Q: What surface of the target does this minibinder cover? The target is the cytochrome c-type biogenesis protein H Ig-like domain-containing protein from Neptuniibacter caesariensis.

Target: MVTNVSIAEEQSSPVFQIGVTISNKLPTERFSQNWPVHVYLTSPGSKIPLSSKTTRLDQLPFKTTLTEKDNVLPMFTLKGHKELVLVVKISSSGDPHKTGSEDYRQVSPAFEISPNDKTSLSMTLSEQ

Starting binder: SEEEERERYLRAMRKFERKAEELAKSNMSYDELLAKVERLVQEFLEELAEAGNDDNDLMVLYFAHFVARRIERFKRRLRRRQ

Modelled complex:
């Protein structure tokens, strides 16, 4: 007999379905295809990441789901926020000490979250 | 400047590791130590985010990942003590 033990998690964990694409108007000739692309949620005006995933530039378009399982740190959760933003950052080196003209960052408008919502977000990286 | 942000980041990393080592040597319970480490992480991350320039969000992201790895190392050490 096979016995499965699972620990039931509290209901109402938010789920964010994320799509990131690149506009043909973004001049990507200066980007390397293996550069990391960080996709993460944070509260408006905050630099502290909540849920995050990282991909590469050559993997765009990128579709993913962000939930509490993707939190960078356990004390900074998605629950309890009234509003969030999506941040996408392309880093030329993956080194926090290097800032180049080739780094790229885009932030979504703030959006409200509510319990039990599935939220779909799309971001097209473009010139700003 | 980039040099100032780098030094702030490195200093925060070294200070965090020092404080986490001090906690790991204490006689507190697993739950007490974990709570103190999590509070320590919150304090360091918030301080780093506030003290930097407007463009240090990548540095804050990488520091968050650094401390996340250190929390997992800390948890493994506590389990071996028990």
């Amino acid at each position: 007999m096979v016995t499965n033990v699972s620990i039931a998690e509290e209901q109402s964990s938010p789920v964010f379905q994320i799509g990131v694409t690149i506009s043909n108007k973004l001049p990507t000739e200066r980007f390397s295809q293996n550069w990391p692309v960080h996709v993460y949620l944070t509260s408006p005006g905050s630099k502290i990441p909540l849920s995050s995933k990282t991909t590469r530039l050559d993997q765009l378009p990128f579709k993913t789901t962000l939930t509490e399982k993707d939190n960078v740190l356990p004390m900074f959760t998605l629950k309890g926020h009234k509003e969030l933003v999506l941040v996408v950052k392309i880093s030329s080196s993956g080194d926090p000490h290097k800032t180049g003209s080739e780094d790229y960052r885009q932030v979504s408008p703030a959006f409200e979250i509510s319990p039990n919502d599935k939220t779909s977000l799309s971001m097209t990286l473009s010139e700003q | 400047s980039e040099e100032e942000e780098r030094e702030r980041y490195l200093r925060a990393m070294r200070k965090f590791e020092r404080k986490a080592e001090e906690l790991a040597k204490s006689n507190m319970s697993y739950d007490e130590l974990l709570a103190k480490v999590e509070r320590l992480v919150q304090e360091f991350l918030e301080e780093l985010a506030e003290a930097g320039n407007d463009d240090n969000d990548l540095m804050v992201l990488y520091f968050a990942h650094f401390v996340a790895r250190r929390i997992e190392r800390f948890k493994r050490r506590l389990r071996r003590r028990q």

A: It covers a strand face bearing target His38, Tyr40, Lys89 and Arg105, plus loops around Lys47, Leu73 and Pro96. All structures and outcomes here come from computation, not measurement.

Q: Binder Ala49 hydrogen-bonds through backbone to target Lys47, Asp57 salt-bridges target Lys89 and Arg105, and Val67 touches target Leu73. Does Ala49Thr/Asp57Trp/Val67Ile damage binding?

A: It does; predicted binding suffers greatly, and no reliable pose emerges. Losing the acid may matter, but these changes aren't separated.

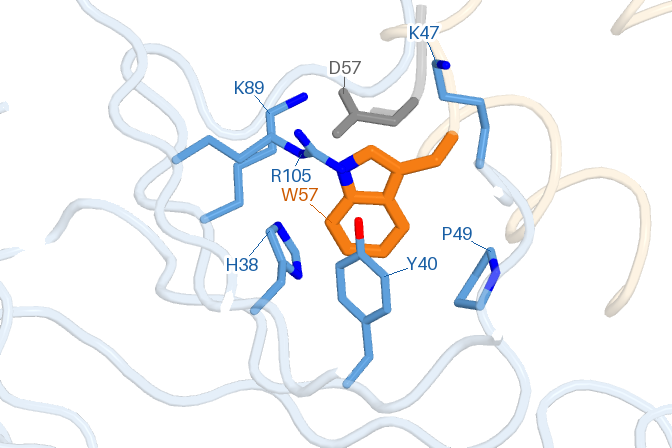
Asp57Trp is shown with the old side chain gray, the new one orange, and target residues, including Lys89 and Arg105, blue. Here and below, any dashes link polar atoms that lie close in one sampled model; the description keeps to bonds found in a majority of the models.

Q: Does Asp57Leu alone, replacing that salt-bridging acid, improve on the baseline?

A: No, predicted binding declines sharply. Leucine touches target Tyr40 but forms no salt bridges, suggesting that this basic patch needs a negative partner.

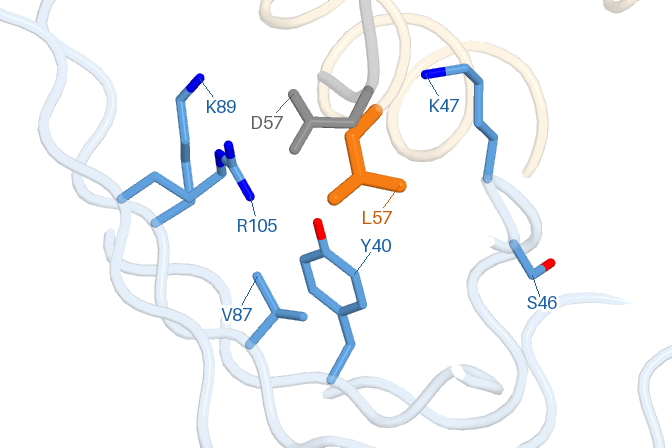
Asp57Leu is shown with target Tyr40, Lys89 and Arg105.

Q: Binder Val41, in helix 2, rests against target Leu73 and Met75. Would Val41Ile raise or lower binding?

A: Neither; predicted binding is about unchanged. Isoleucine meets the same partners, so its extra methyl apparently adds little. Valine stays.

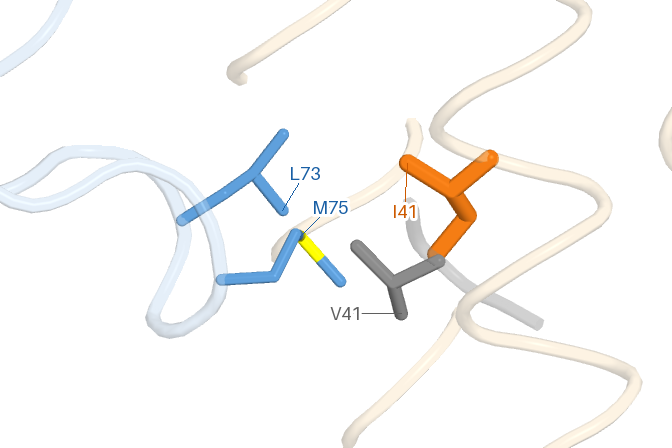
Val41Ile is shown with target Leu73 and Met75.

Q: Binder Tyr9 touches target Pro96 and His97, Asn56 hydrogen-bonds to target Lys47, and Val67 meets target Leu73. How does Tyr9Arg/Asn56Phe/Val67Phe look?

A: Very poor; modelled binding deteriorates greatly. The design cannot be placed with confidence, so a lost hydrogen bond or excess bulk is only a guess.

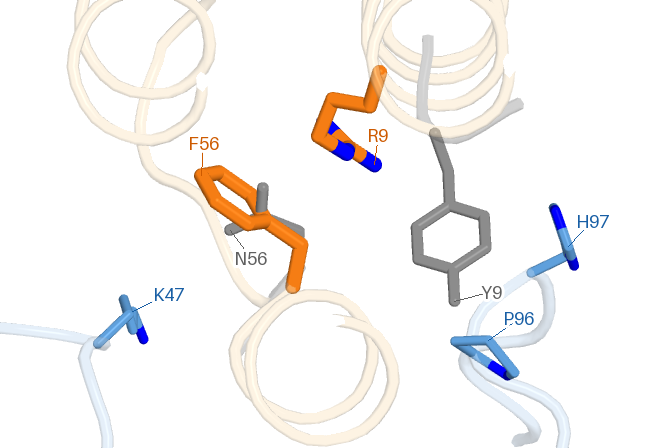
Asn56Phe and Tyr9Arg are shown with target Lys47, Pro96 and His97.

Q: Binder Glu2 grazes target His97 and Thr99, Leu58 lies against target Lys89 and Ser91, and Ala64 meets target Pro49. Does Glu2Leu/Leu58Asn/Ala64Ser hurt?

A: It does; predicted binding suffers, although Leu2 reaches target Thr99, Asn58 hydrogen-bonds to target Lys89 and Asp103, and Ser64 keeps its partner. The new polar groups may not repay the cost of shedding water.

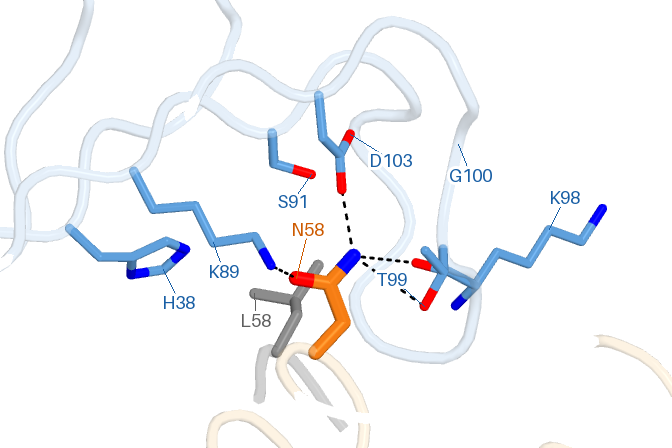
Leu58Asn is shown with target Lys89, Thr99 and Asp103.

Q: Binder Leu61, in helix 3, nestles against target His38, Tyr40 and Pro49. Does Leu61Gln improve binding?

A: No, predicted binding falls steeply. Glutamine loses target Tyr40, and backbone hydrogen bonds elsewhere to target Lys47 disappear. This ring-lined patch probably prefers a nonpolar side chain.

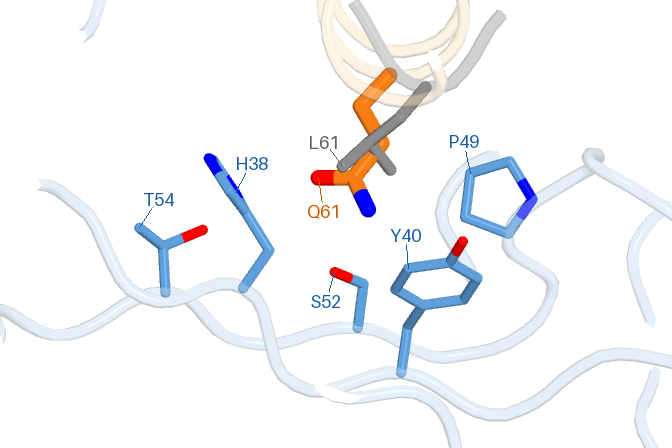
Leu61Gln is shown with target His38, Tyr40 and Pro49.

Q: Binder Glu38, in helix 2, leans on target Met75. Would Glu38Leu raise or lower binding?

A: Lower it, by prediction. Leucine still touches that methionine, a seemingly suitable partner, and the contacts don't clearly explain the decline.

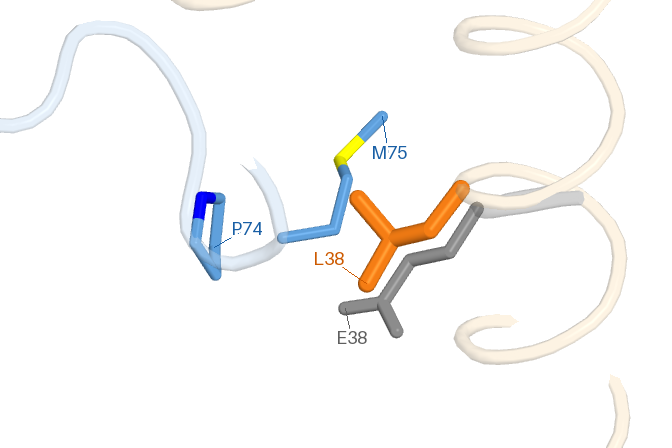
Glu38Leu is shown with target Pro74 and Met75.

Q: Binder Tyr62 hydrogen-bonds to target His38 and covers the target's Gly94 to Pro96. Binder Tyr9 meets that loop too, and His65 touches target Val72. How does Tyr9Glu/Tyr62Gly/His65Phe look?

A: Very poor; computed binding drops heavily. Glu9 hydrogen-bonds to target His97, Phe65 keeps its partner, and Gly62 hardly reaches the loop. Removing both tyrosines may leave that loop unsupported, though no change is isolated.

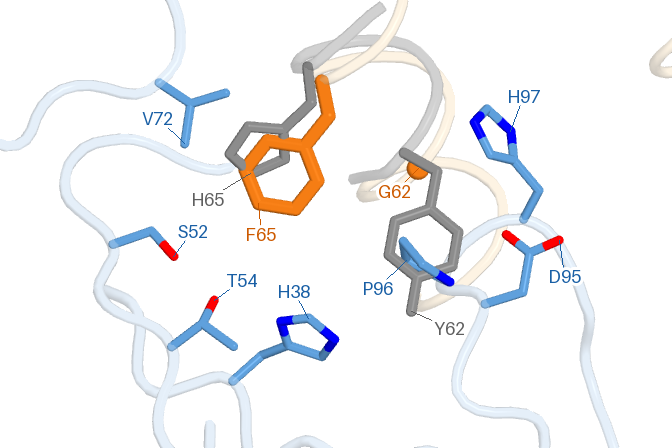
Tyr62Gly and His65Phe are shown with target His38, Val72 and Pro96.

Q: Back at binder Glu38, beside target Met75, does Glu38Lys damage binding?

A: It doesn't; predicted binding improves, and this becomes the baseline. Lysine touches target Met75 and Phe76. Binder Leu34 and Met13 gain contacts, while Arg6, Tyr9 and Val41 lose some. Since leucine fared worse, lysine's reach or charge probably matters more than hydrophobicity.

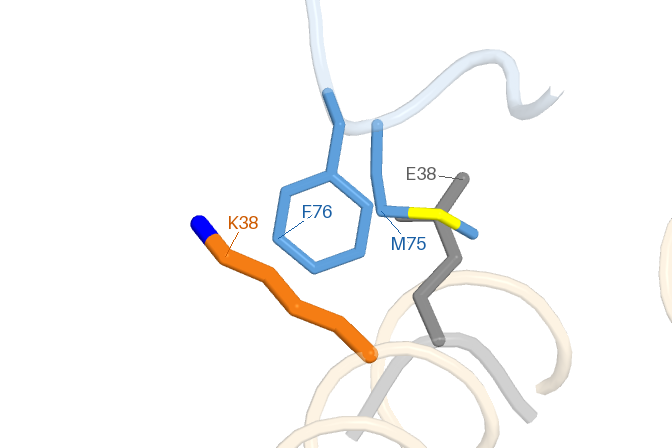
Glu38Lys is shown with target Met75 and Phe76, the old binder laid onto the new pose.

Q: Binder Met59 now has no consistent target partner. Does Met59Leu improve binding?

A: No, predicted binding is on a par. Leucine only brushes target Pro96, probably too lightly to matter, and methionine stays.

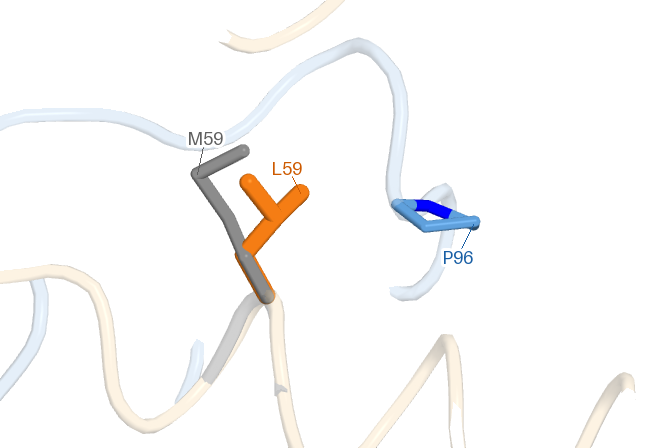
Met59Leu is shown with target Pro96.

Q: Binder Glu2 lacks a lasting contact, Asp54 grazes target Lys47, and Tyr62 hydrogen-bonds to target His38 and the Ser93 backbone. Would Glu2Leu/Asp54Glu/Tyr62Gly raise or lower binding?

A: Neither, by prediction, so the baseline stands. The tyrosine's bonds vanish, but target Lys47 gains a backbone hydrogen bond with binder Glu54 and a salt bridge with binder Asp57, which releases target Lys89. Binder Leu58 reaches target Pro96. These shifts may compensate.

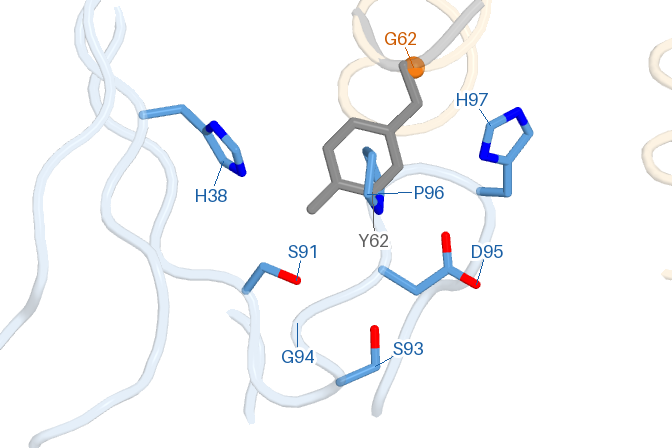
Tyr62Gly is shown with target His38, Ser93 and Pro96.

Q: Binder Asp57 pairs with target Lys89 and Arg105, Leu61 fills the ring-lined patch, and His65 touches target Val72. How does Asp57Glu/Leu61Gly/His65Lys look?

A: Very poor; predicted binding deteriorates greatly, with no dependable pose. Given Leu61Gln, losing leucine is a plausible cause, though the other changes may contribute.

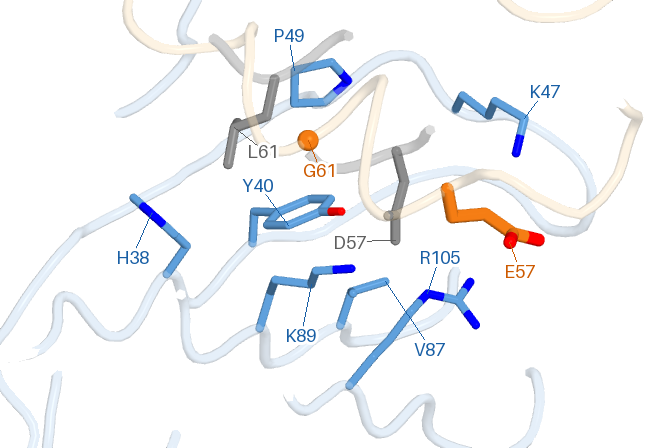
Asp57Glu and Leu61Gly are laid onto the earlier pose, with target His38, Tyr40, Lys89 and Arg105.

Q: Binder Asp55 salt-bridges target Lys89. Does Asp55Asn damage binding?

A: It doesn't; modelled binding is stable. Asparagine only skims target Lys47 and Lys89, so this bridge seems dispensable. The baseline keeps aspartate.

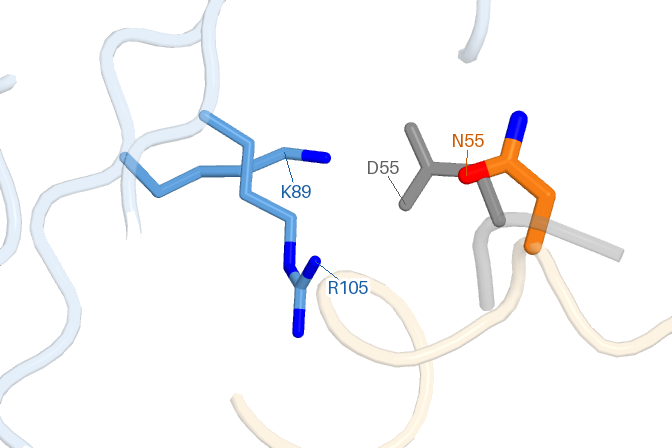
Asp55Asn is shown with target Lys89 and Arg105.

Q: Binder Val37, in helix 2, touches target Met75. Does Val37Leu improve binding?

A: No, predicted binding declines. Leucine holds no regular contact, and binder Leu34 and Met13 lose theirs while others form. The larger side chain may shift how the binder sits.

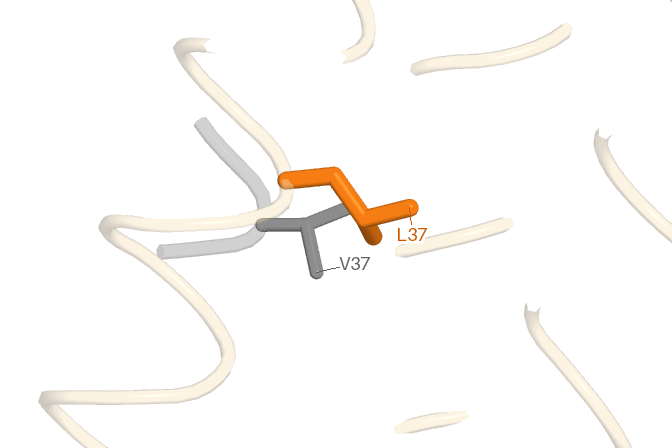
Val37Leu is shown with the old binder laid onto the new pose and no target residue near enough to draw.

Q: Binder Gln42 currently lacks a stable partner. Would Gln42Glu raise or lower binding?

A: Neither; expected binding is about the same. Glutamate merely grazes target Phe76, so its charge probably matters little. Glutamine stays.

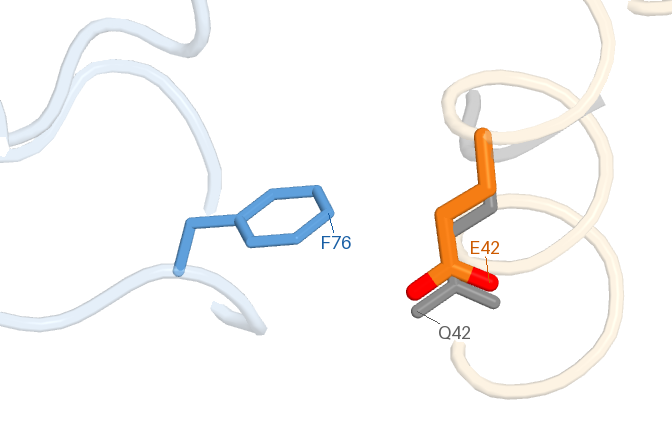
Gln42Glu is shown with target Phe76.

Q: In binder helix 2, Val37 touches target Met75, Leu45 touches target Ile48, and Leu48 has no firm contact. How does Val37Leu/Leu45Gly/Leu48Met look?

A: Promising: predicted binding improves, making this the baseline. Leu37 brushes target Met75, Met48 brushes target Lys47, and Gly45 has no regular partner. However, binder Val41 gains target Ile48 and Leu73, and binder Gln42 gains target Phe76, so the helix may settle differently. Val37Leu alone was unfavorable, which points to one or both companions.

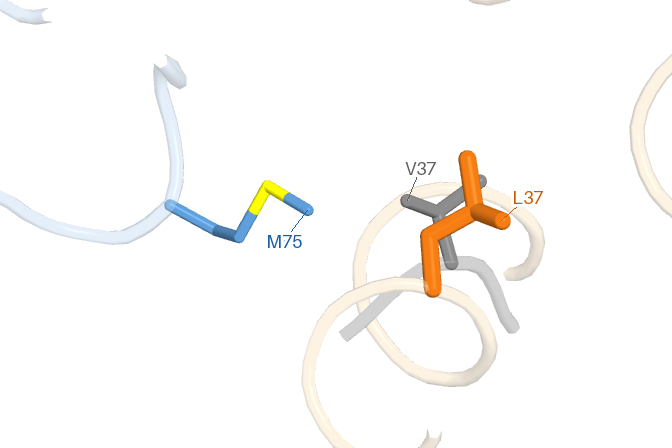
Val37Leu is shown with target Met75.

Q: Binder Ala49 grazes target Lys47, Asp55 sits near the like-charged target Asp103, and Leu58 touches target Ser91. Does Ala49Gly/Asp55Ser/Leu58Ile damage binding?

A: It doesn't; predicted binding holds, and the baseline stays. Gly49 still grazes its partner, Ser55 removes the like-charge pairing, and Ile58 meets target His38, Lys89 and Thr99. Any gains and losses may cancel.

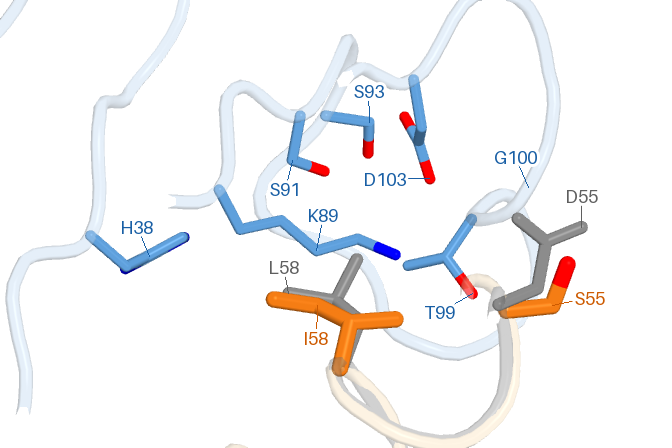
Leu58Ile and Asp55Ser are shown with target His38, Lys89, Thr99 and Asp103.

Q: Which design is best overall?

A: The one carrying Val37Leu/Glu38Lys/Leu45Gly/Leu48Met, predicted to bind far better than the start, with a confidently modelled interface.

Its sequence: SEEEERERYLRAMRKFERKAEELAKSNMSYDELLAKLKRLVQEFGEEMAEAGNDDNDLMVLYFAHFVARRIERFKRRLRRRQ

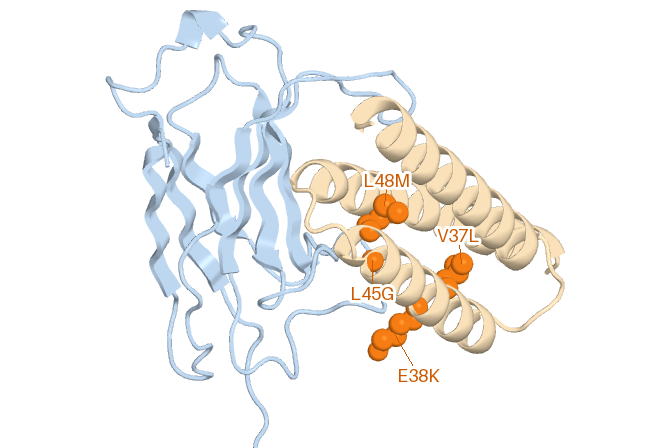
The whole final complex is shown with the target pale blue, the binder pale orange, and side chains that differ from the start as orange spheres.

Q: What does this target want from a binder?

A: The predictions favor two anchors on binder helix 3: an acid at 57 facing target Arg105 and nearby lysines, and a nonpolar leucine at 61 against target His38, Tyr40 and Pro49. Binder Tyr62 makes extensive contacts, yet its loss is tolerated in one combination.

On helix 2, they favor lysine at 38 against target Met75 and Phe76, and a branched nonpolar residue at 41 near target Leu73. Binder Leu37, Gly45 and Met48 are supported only as a set. Binder positions 42, 55 and 59 tolerate conservative changes.

They argue against a hydrophobic residue at 57, a polar or missing side chain at 61, leucine at 38, and Val37Leu on its own.